The binder covered a largely helical, hydrophobic surface of the transcriptional regulator Xre from Sphingomonadales, a patch bordered by loops and charged side chains. It was a 94-residue minibinder that met this surface with its first two helices.

Target sequence: MERKSVVTRVPKVEVPVVDVAAIRASTGLSQSAFARSIGVPKGTLLNWEHGRRRPTGPAQVLLAMIAKKPSLVSELLR

Starting binder sequence: SDEYEEIIELFILAGRMMLRDPSPDFYKLFITALKIFRRILRDMGSSGDIRILERILREAEENGGDKERRRRSVEEALRFLRRVLREIRRKRSQ

The predicted pose of the binder on its target:
Amino acid sequence: MERKSVVTRVPKVEVPVVDVAAIRASTGLSQSAFARSIGVPKGTLLNWEHGRRRPTGPAQVLLAMIAKKPSLVSELLR
Amino acid sequence: SDEYEEIIELFILAGRMMLRDPSPDFYKLFITALKIFRRILRDMGSSGDIRILERILREAEENGGDKERRRRSVEEALRFLRRVLREIRRKRSQ
Repeated sequence: MERKSVVTRVPKVEVPVVDVAAIRASTGLSQSAFARSIGVPKGTLLNWEHGRRRPTGPAQVLLAMIAKKPSLVSELLR
Repeated sequence: SDEYEEIIELFILAGRMMLRDPSPDFYKLFITALKIFRRILRDMGSSGDIRILERILREAEENGGDKERRRRSVEEALRFLRRVLREIRRKRSQ
């Protein structure tokens, strides 16, 4: 069981998206490549990783999907 | 597998959130997430469902500037994935 440092308030879903940097690291992608793969500006990703903004709505769920199976991100780059 | 079920459930949650706030930015992320299911359906051997997903993606990627069209695309995607989820669950119970 992977240890998670912080659990955000996600009242109905038990999949935390708090640690965006850890999710990206699990994919092996740089910040630039990861941002491109999920279709967000790099600045948005940096804000998420540094805690200045939280991903909301579909972004939080997309990150949770990638956390479940990081290899799926490769489909987005092709 | 159990992880594909969980991923589909997460996607259905995202679609419900999208129906409540169908902003263009959230819609773009929803389409991106939907592309992941090409891989999942391929891994499951569901060629007929892949063709259905490709049609849904093409329609969703067409001009999404209309809020009502975005809502309809999301509803269609959710209906499709709920059916896929029910099939997975039914096969596991047999």

All structures and binding outcomes here were computed by a model, not measured. A script made each candidate by replacing residues in the parent sequence, the best design up to that point.

## Candidate 1: E6N

Glu6, in the binder's first helix, lay against target Lys68 and formed a salt bridge with it. Introducing E6N lowered the predicted affinity. The model could not place this candidate reliably, so its contacts were unknown, but neutral asparagine probably could not make up for the lost charge pairing.

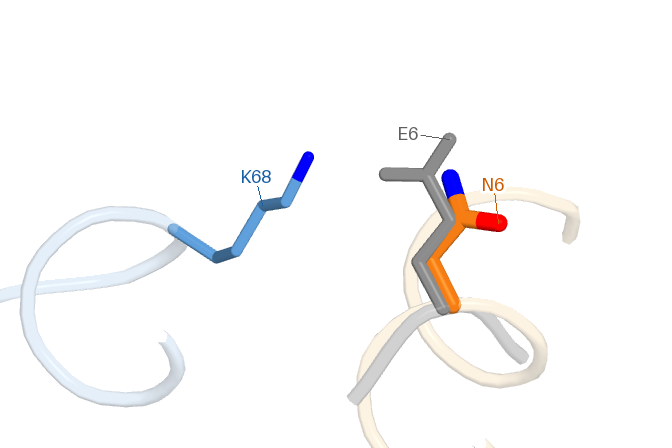
E6N laid onto the parent's pose near target Lys68, with the old side chain gray, the new one orange and the target's residues blue. Throughout, dashed lines are the polar contacts of just the one model drawn; the text counts only contacts that most of the models share.

## Candidate 2: E3I and K35H

Binder Glu3 formed a salt bridge with target Lys69, while binder Lys35 grazed target Glu75 and Leu76. In the E3I and K35H variant, the modelled interaction was weakened. No dependable pose emerged. Both replacements removed a charge, and either could have been responsible.

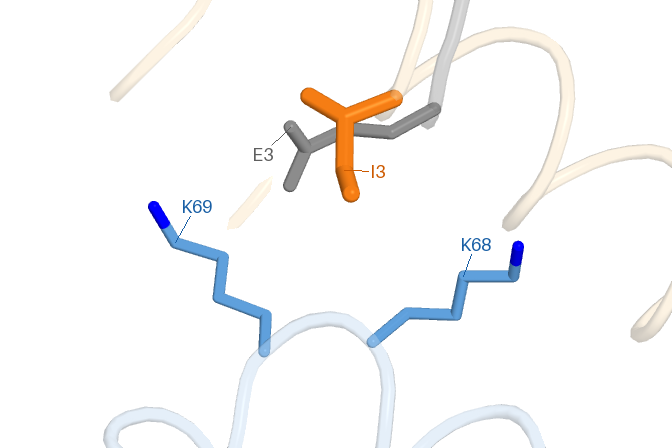
E3I beside target Lys68 and Lys69.

## Candidate 3: Y4D and F26L

Binder Tyr4 rested on target Lys69, and Phe26, in the binder's second helix, on target Pro58. As for Y4D with F26L, the binder ended up binding worse in the prediction. Its placement was uncertain, and the effects of removing the two aromatic rings could not be separated.

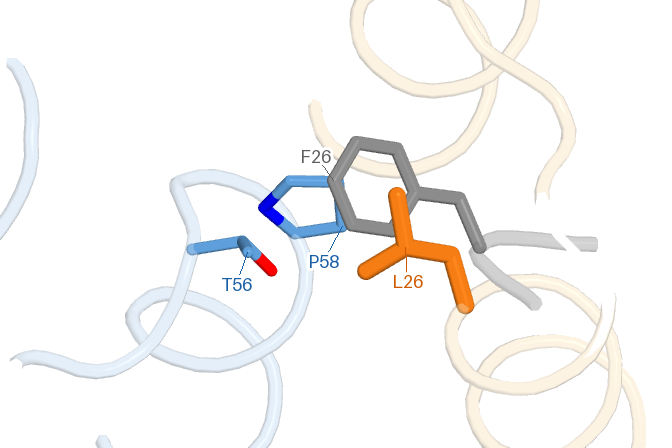
F26L beside target Thr56 and Pro58.

## Candidate 4: L10M

Binder Leu10 nestled among target Val61, Ala64, Met65 and Lys68. Once L10M was made, the binder was expected to grip more loosely than the parent sequence. The model settled on no clear pose. Methionine is also hydrophobic, but its longer, more flexible chain may have fitted less snugly.

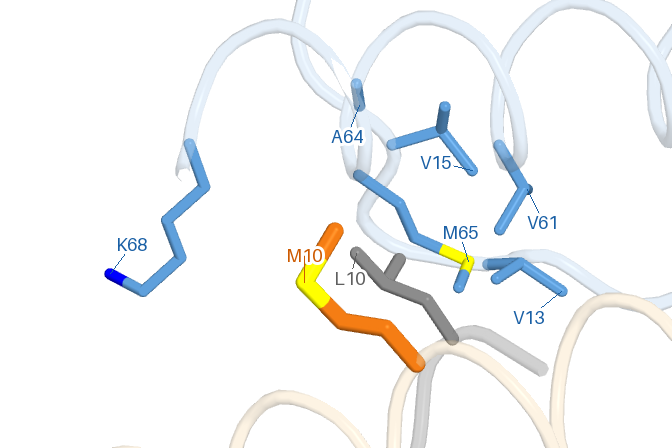
L10M among target Val61, Ala64, Met65 and Lys68.

## Candidate 5: I40R

Binder Ile40 made a hydrophobic contact with target Leu72. Introducing I40R reduced the computed affinity. The new contacts could not be established, though a positive charge plausibly suited neither that leucine nor the target's nearby Lys69.

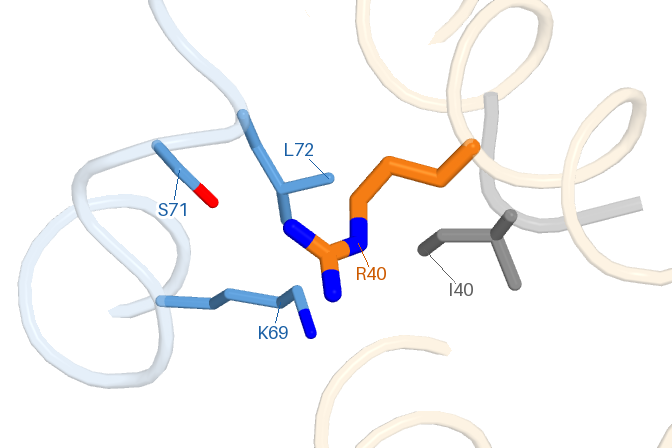
I40R laid onto the parent's pose, with target Lys69, Ser71 and Leu72.

## Candidate 6: I7Y

Binder Ile7 sat against target Met65 and Lys68. In the I7Y variant, the predicted interaction was weakened. The pose was unresolved, but tyrosine's large ring and polar hydroxyl may have been hard to accommodate.

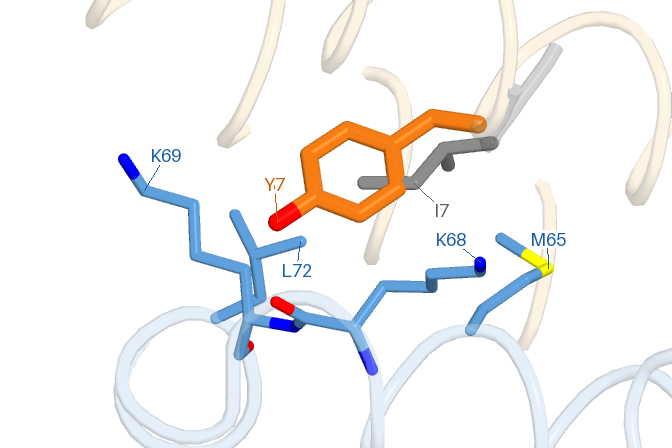
I7Y laid onto the parent's pose, with target Met65, Lys68, Lys69 and Leu72.

## Candidate 7: I7V

I7V shortened the same binder side chain against target Met65 and Lys68. With this replacement, the binder ended up with poorer predicted binding. Again there was no trustworthy pose. Valine keeps isoleucine's branching but lacks one carbon, so it perhaps fell short of the target.

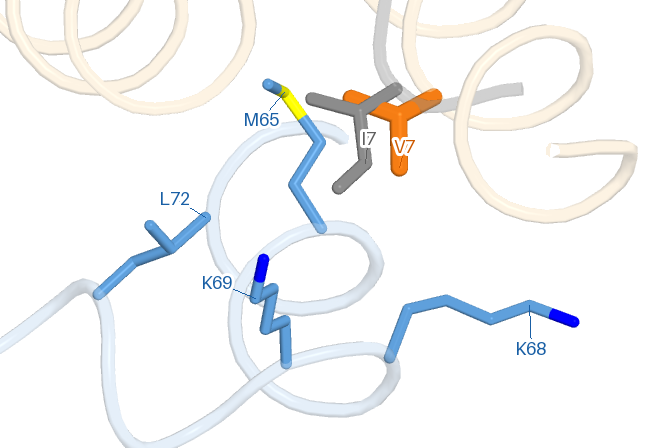
I7V near target Met65 and Lys68.

## Candidate 8: R38K

Binder Arg38 only brushed target Glu75. Once R38K was made, the modelled grip was looser than that of the parent sequence. The candidate could not be positioned with confidence. Since the charge was retained, so marginal a contact did not explain the result.

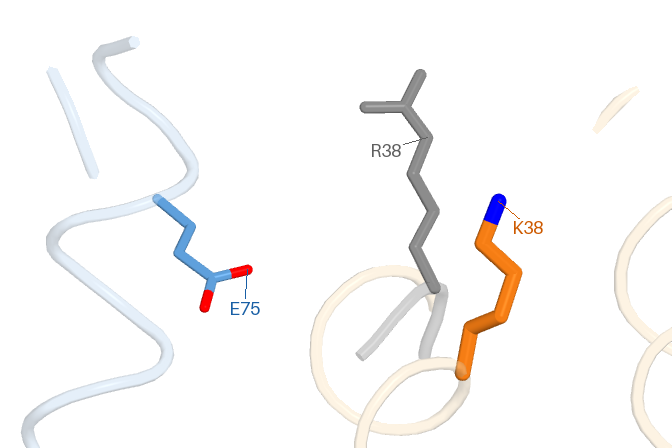
R38K beside target Glu75.

## Candidate 9: L10F

L10F put an aromatic ring where binder Leu10 met target Val61, Ala64, Met65 and Lys68. Introducing it lowered the predicted affinity and left the pose in doubt. Together with L10M, this suggested that leucine's shape mattered as well as its hydrophobicity.

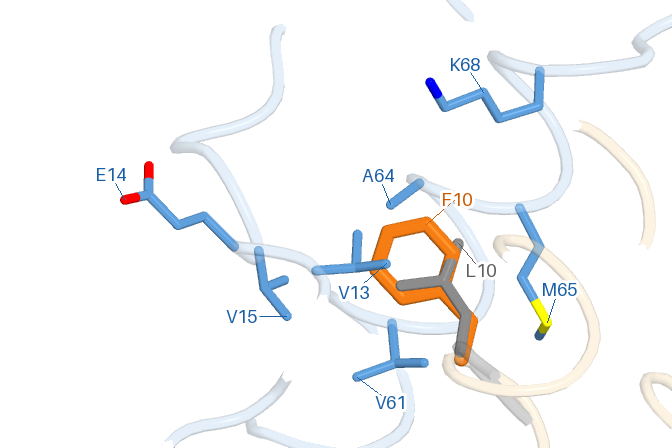
L10F with target Val13, Val61, Ala64, Met65 and Lys68.

## Candidate 10: I7F

I7F placed a ring without a hydroxyl where binder Ile7 touched target Met65 and Lys68. In this variant, the computed interaction was weakened, and no reliable arrangement was found. Tyrosine's hydroxyl was therefore unlikely to have been the whole problem in I7Y; bulk or shape could account for both.

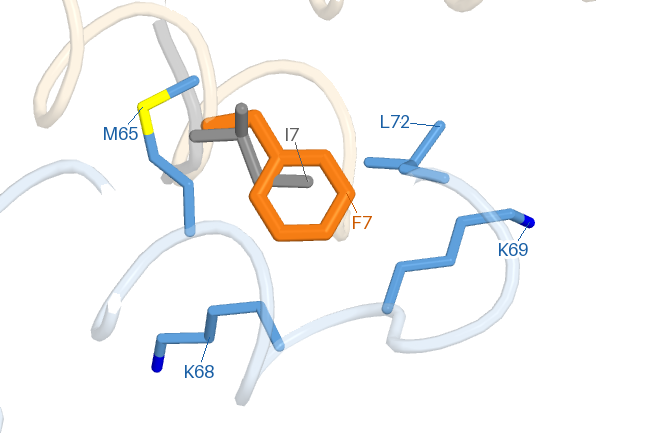
I7F laid onto the parent's pose, near target Met65 and Lys68.

## Candidate 11: K28Y

Binder Lys28 made only glancing contact with target Gly39, in a loop. As for K28Y, the binder was predicted to bind about as well as before. Tyrosine found no lasting partner on the target, suggesting a tolerant position at the rim. The replacement was not carried forward.

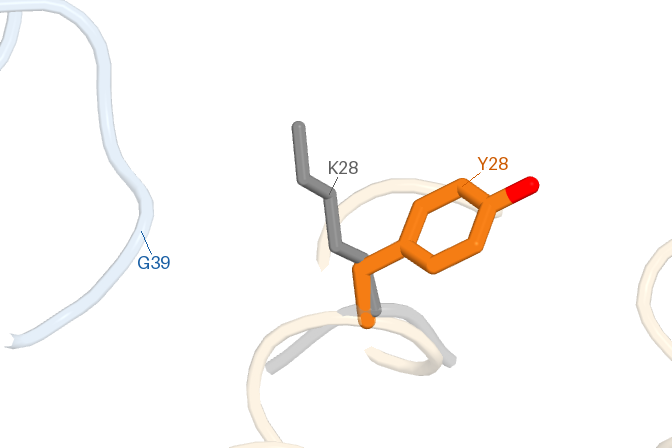
K28Y near target Gly39.

## Candidate 12: A33Y

The methyl group of binder Ala33 lay against target Leu62. Once A33Y was made, the binder was expected to hold the target more loosely than the parent sequence did. Its pose was uncertain. Where even alanine reached the target, there was probably little room for tyrosine.

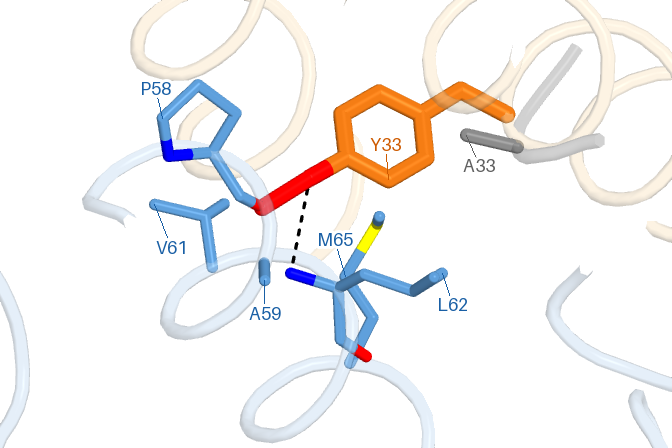
A33Y facing target Pro58, Ala59, Val61, Leu62 and Met65.

## Candidate 13: F26D

The parent sequence was still the starting design, with its Phe26 against target Pro58. Introducing F26D greatly raised the predicted affinity, and this candidate became the parent sequence.

Asp26 still touched target Pro58. Elsewhere, binder Glu9 reached target Val13, and binder Leu10 traded target Met65 for Val13 and Pro16. Binder Glu3 lost its salt bridge to target Lys69, and binder Met17 left target Gly57. A small polar residue may have suited this edge of the patch better than a bulky ring, although the contacts did not explain so large a gain.

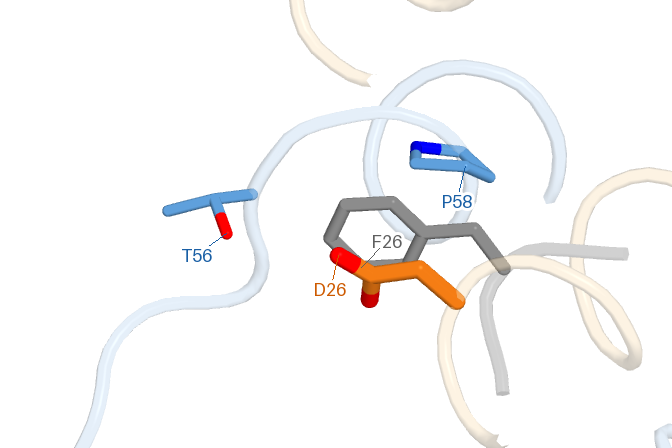
F26D beside target Thr56 and Pro58.

## Candidate 14: I36L

Binder Ile36 now lay among target Leu62, Met65, Leu72 and Leu76. In the I36L variant, the predicted interaction was strengthened, and the replacement was kept.

Leu36 retained those partners and also reached target Ile66, while binder Leu10 and Ile40 parted from target Val13 and Leu72, respectively. Leucine branches farther from the backbone than isoleucine, which probably let the same volume settle deeper into this hydrophobic cluster.

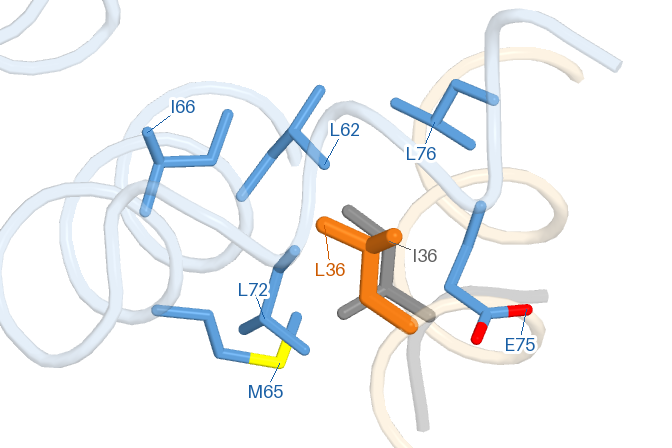
I36L among target Leu62, Met65, Ile66, Leu72 and Leu76.

## Candidate 15: A14L and D43E

Binder Ala14 touched target Gly57, and binder Asp43 formed a salt bridge with target Lys69. As for A14L with D43E, the binder ended up binding better in the model, and both entered the parent sequence.

Leu14 lay against target Pro58 and Val61, Glu43 kept the salt bridge, and the pose shifted. Binder Glu3 and Tyr4 regained target Lys69, and binder Glu6 regained its packing against target Lys68. Binder Phe11, Met18 and Leu29 lost contact with target Val61, Pro58 and Val40, respectively. Fuller hydrophobic packing or a longer acidic side chain could have helped, but neither replacement was tried alone.

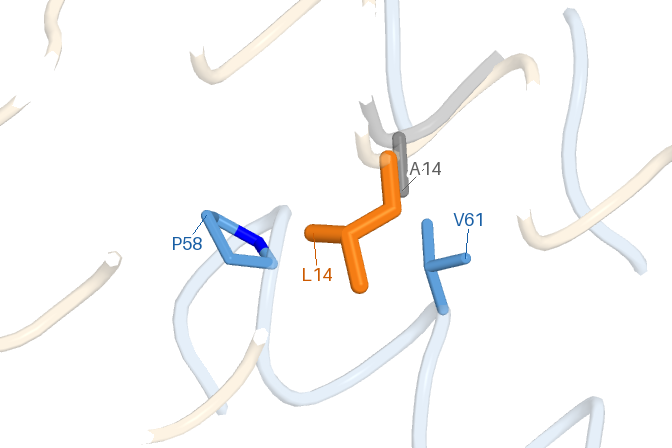
A14L with target Pro58 and Val61, the old binder laid onto the new pose.

## Candidate 16: I7Q

Binder Ile7 still rested on target Met65 and Lys68. Once I7Q was made, the predicted grip was looser than that of the parent sequence.

Gln7 kept both partners and added a hydrogen bond to the backbone of target Met65. Binder Met17 gained target Val15, while binder Tyr4 lost target Lys69. A polar group gives up bonds to water on entering an interface, and the new hydrogen bond probably did not repay that cost.

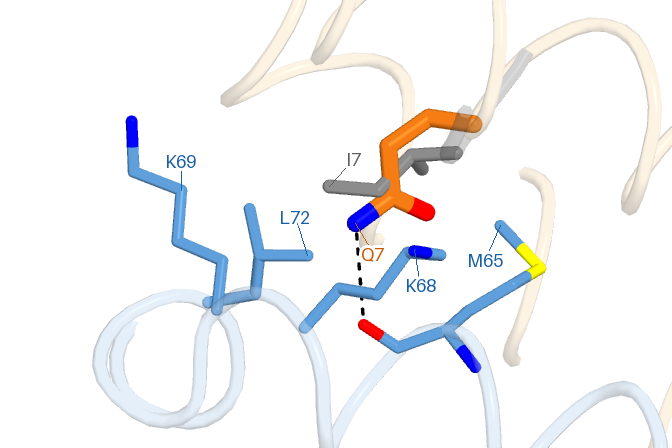
I7Q with target Met65, Lys68, Lys69 and Leu72.

## Candidate 17: L14H and R42Q

Binder Leu14 covered target Pro58 and Val61, and binder Arg42 formed a salt bridge with target Glu75. Introducing L14H and R42Q lowered the computed affinity.

His14 touched target Gly57 and Val61, whereas Gln42 had no stable partner. Binder Phe11 gained target Val61, and binder Ala33 and Leu36 gained target Leu62, but binder Glu3, Tyr4 and Glu6 lost contacts at target Lys68 or Lys69. The more polar histidine, the missing salt bridge or both may have been responsible.

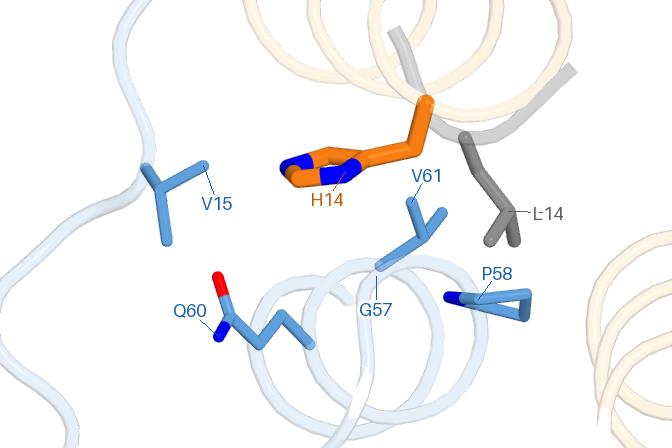
L14H near target Gly57, Pro58 and Val61, the old binder laid onto the new pose.

## Candidate 18: A33M

In the parent sequence, Ala33 now sat against target Met65. In the A33M variant, the modelled interaction was severely weakened.

Met33 touched target Leu62 as well as Met65. Binder Ile7 and Met17 gained target Lys69 and Val15, respectively, and binder Lys35 lost target Leu76. Added contact need not mean a better fit: as with tyrosine here, the larger side chain probably crowded the facing helices.

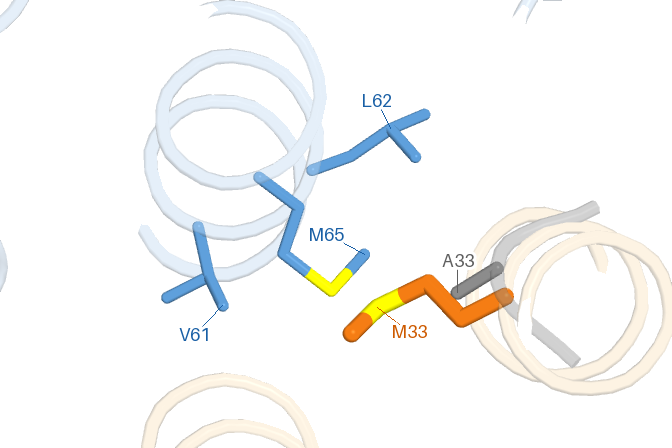
A33M facing target Val61, Leu62 and Met65.

## Candidate 19: L29F

Binder Leu29 contacted target Pro58, Ala59 and Leu62. As for L29F, the binder ended up with better predicted binding, and the replacement was kept.

Phe29 held those contacts and extended to target Val40 and Trp48. Binder Asp26 now lay against target Thr56 and hydrogen-bonded to it, and binder Met17 reached target Val15. The ring likely filled a hydrophobic recess that leucine had only partly occupied.

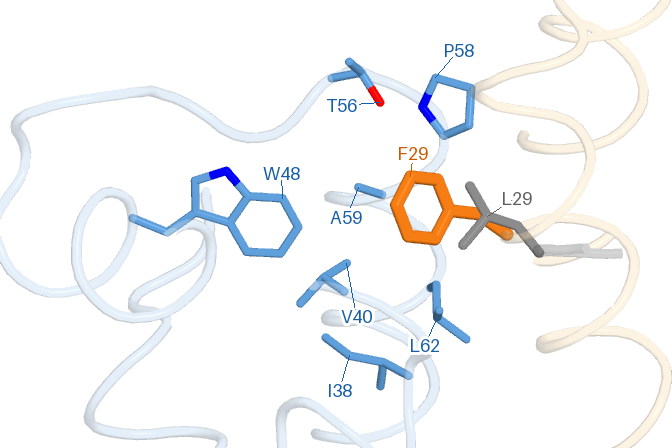
L29F among target Val40, Trp48, Pro58, Ala59 and Leu62.

## The resulting design and its lessons

Candidate 19 was the best overall, carrying A14L, F26D, L29F, I36L and D43E. It was predicted to bind far better than the starting design, and its interface was modelled with confidence.

Final binder sequence: SDEYEEIIELFILLGRMMLRDPSPDDYKFFITALKLFRRILREMGSSGDIRILERILREAEENGGDKERRRRSVEEALRFLRRVLREIRRKRSQ

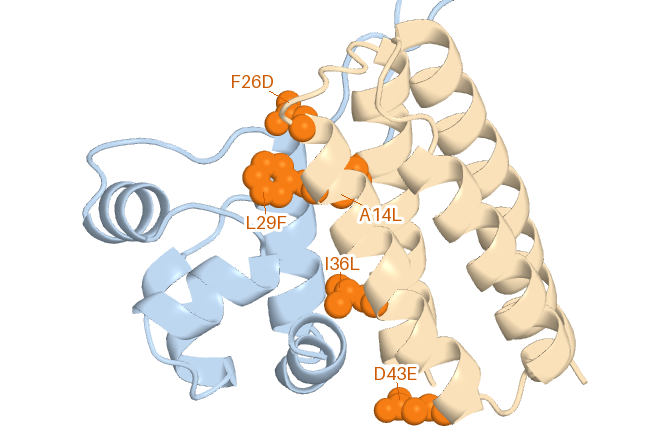
The final complex, with the target pale blue, the binder pale orange and the side chains that differ from the start as orange spheres.

The predictions favored closely fitted hydrophobic side chains at the center of the interface. On the binder's first helix, these were Ile7 and Leu10, over the target helix bearing Val61 and Met65. On its second helix, they were aromatic Phe29 toward target Val40 and Trp48, small Ala33 against target Met65, and Leu36 and Ile40 around target Leu72.

At the edges, they favored a small acidic residue at binder position 26, near target Thr56 and Pro58, and acidic partners for target Lys68 and Lys69. Binder Leu14 and Glu43 were supported only as a pair.

The changes to avoid in the binder, by these predictions, were added bulk at position 33, aromatic, shorter or polar side chains at 7, methionine or phenylalanine at 10, arginine at 40, and loss of the charge at 6. Even the conservative R38K was disfavored, for no reason visible in the contacts.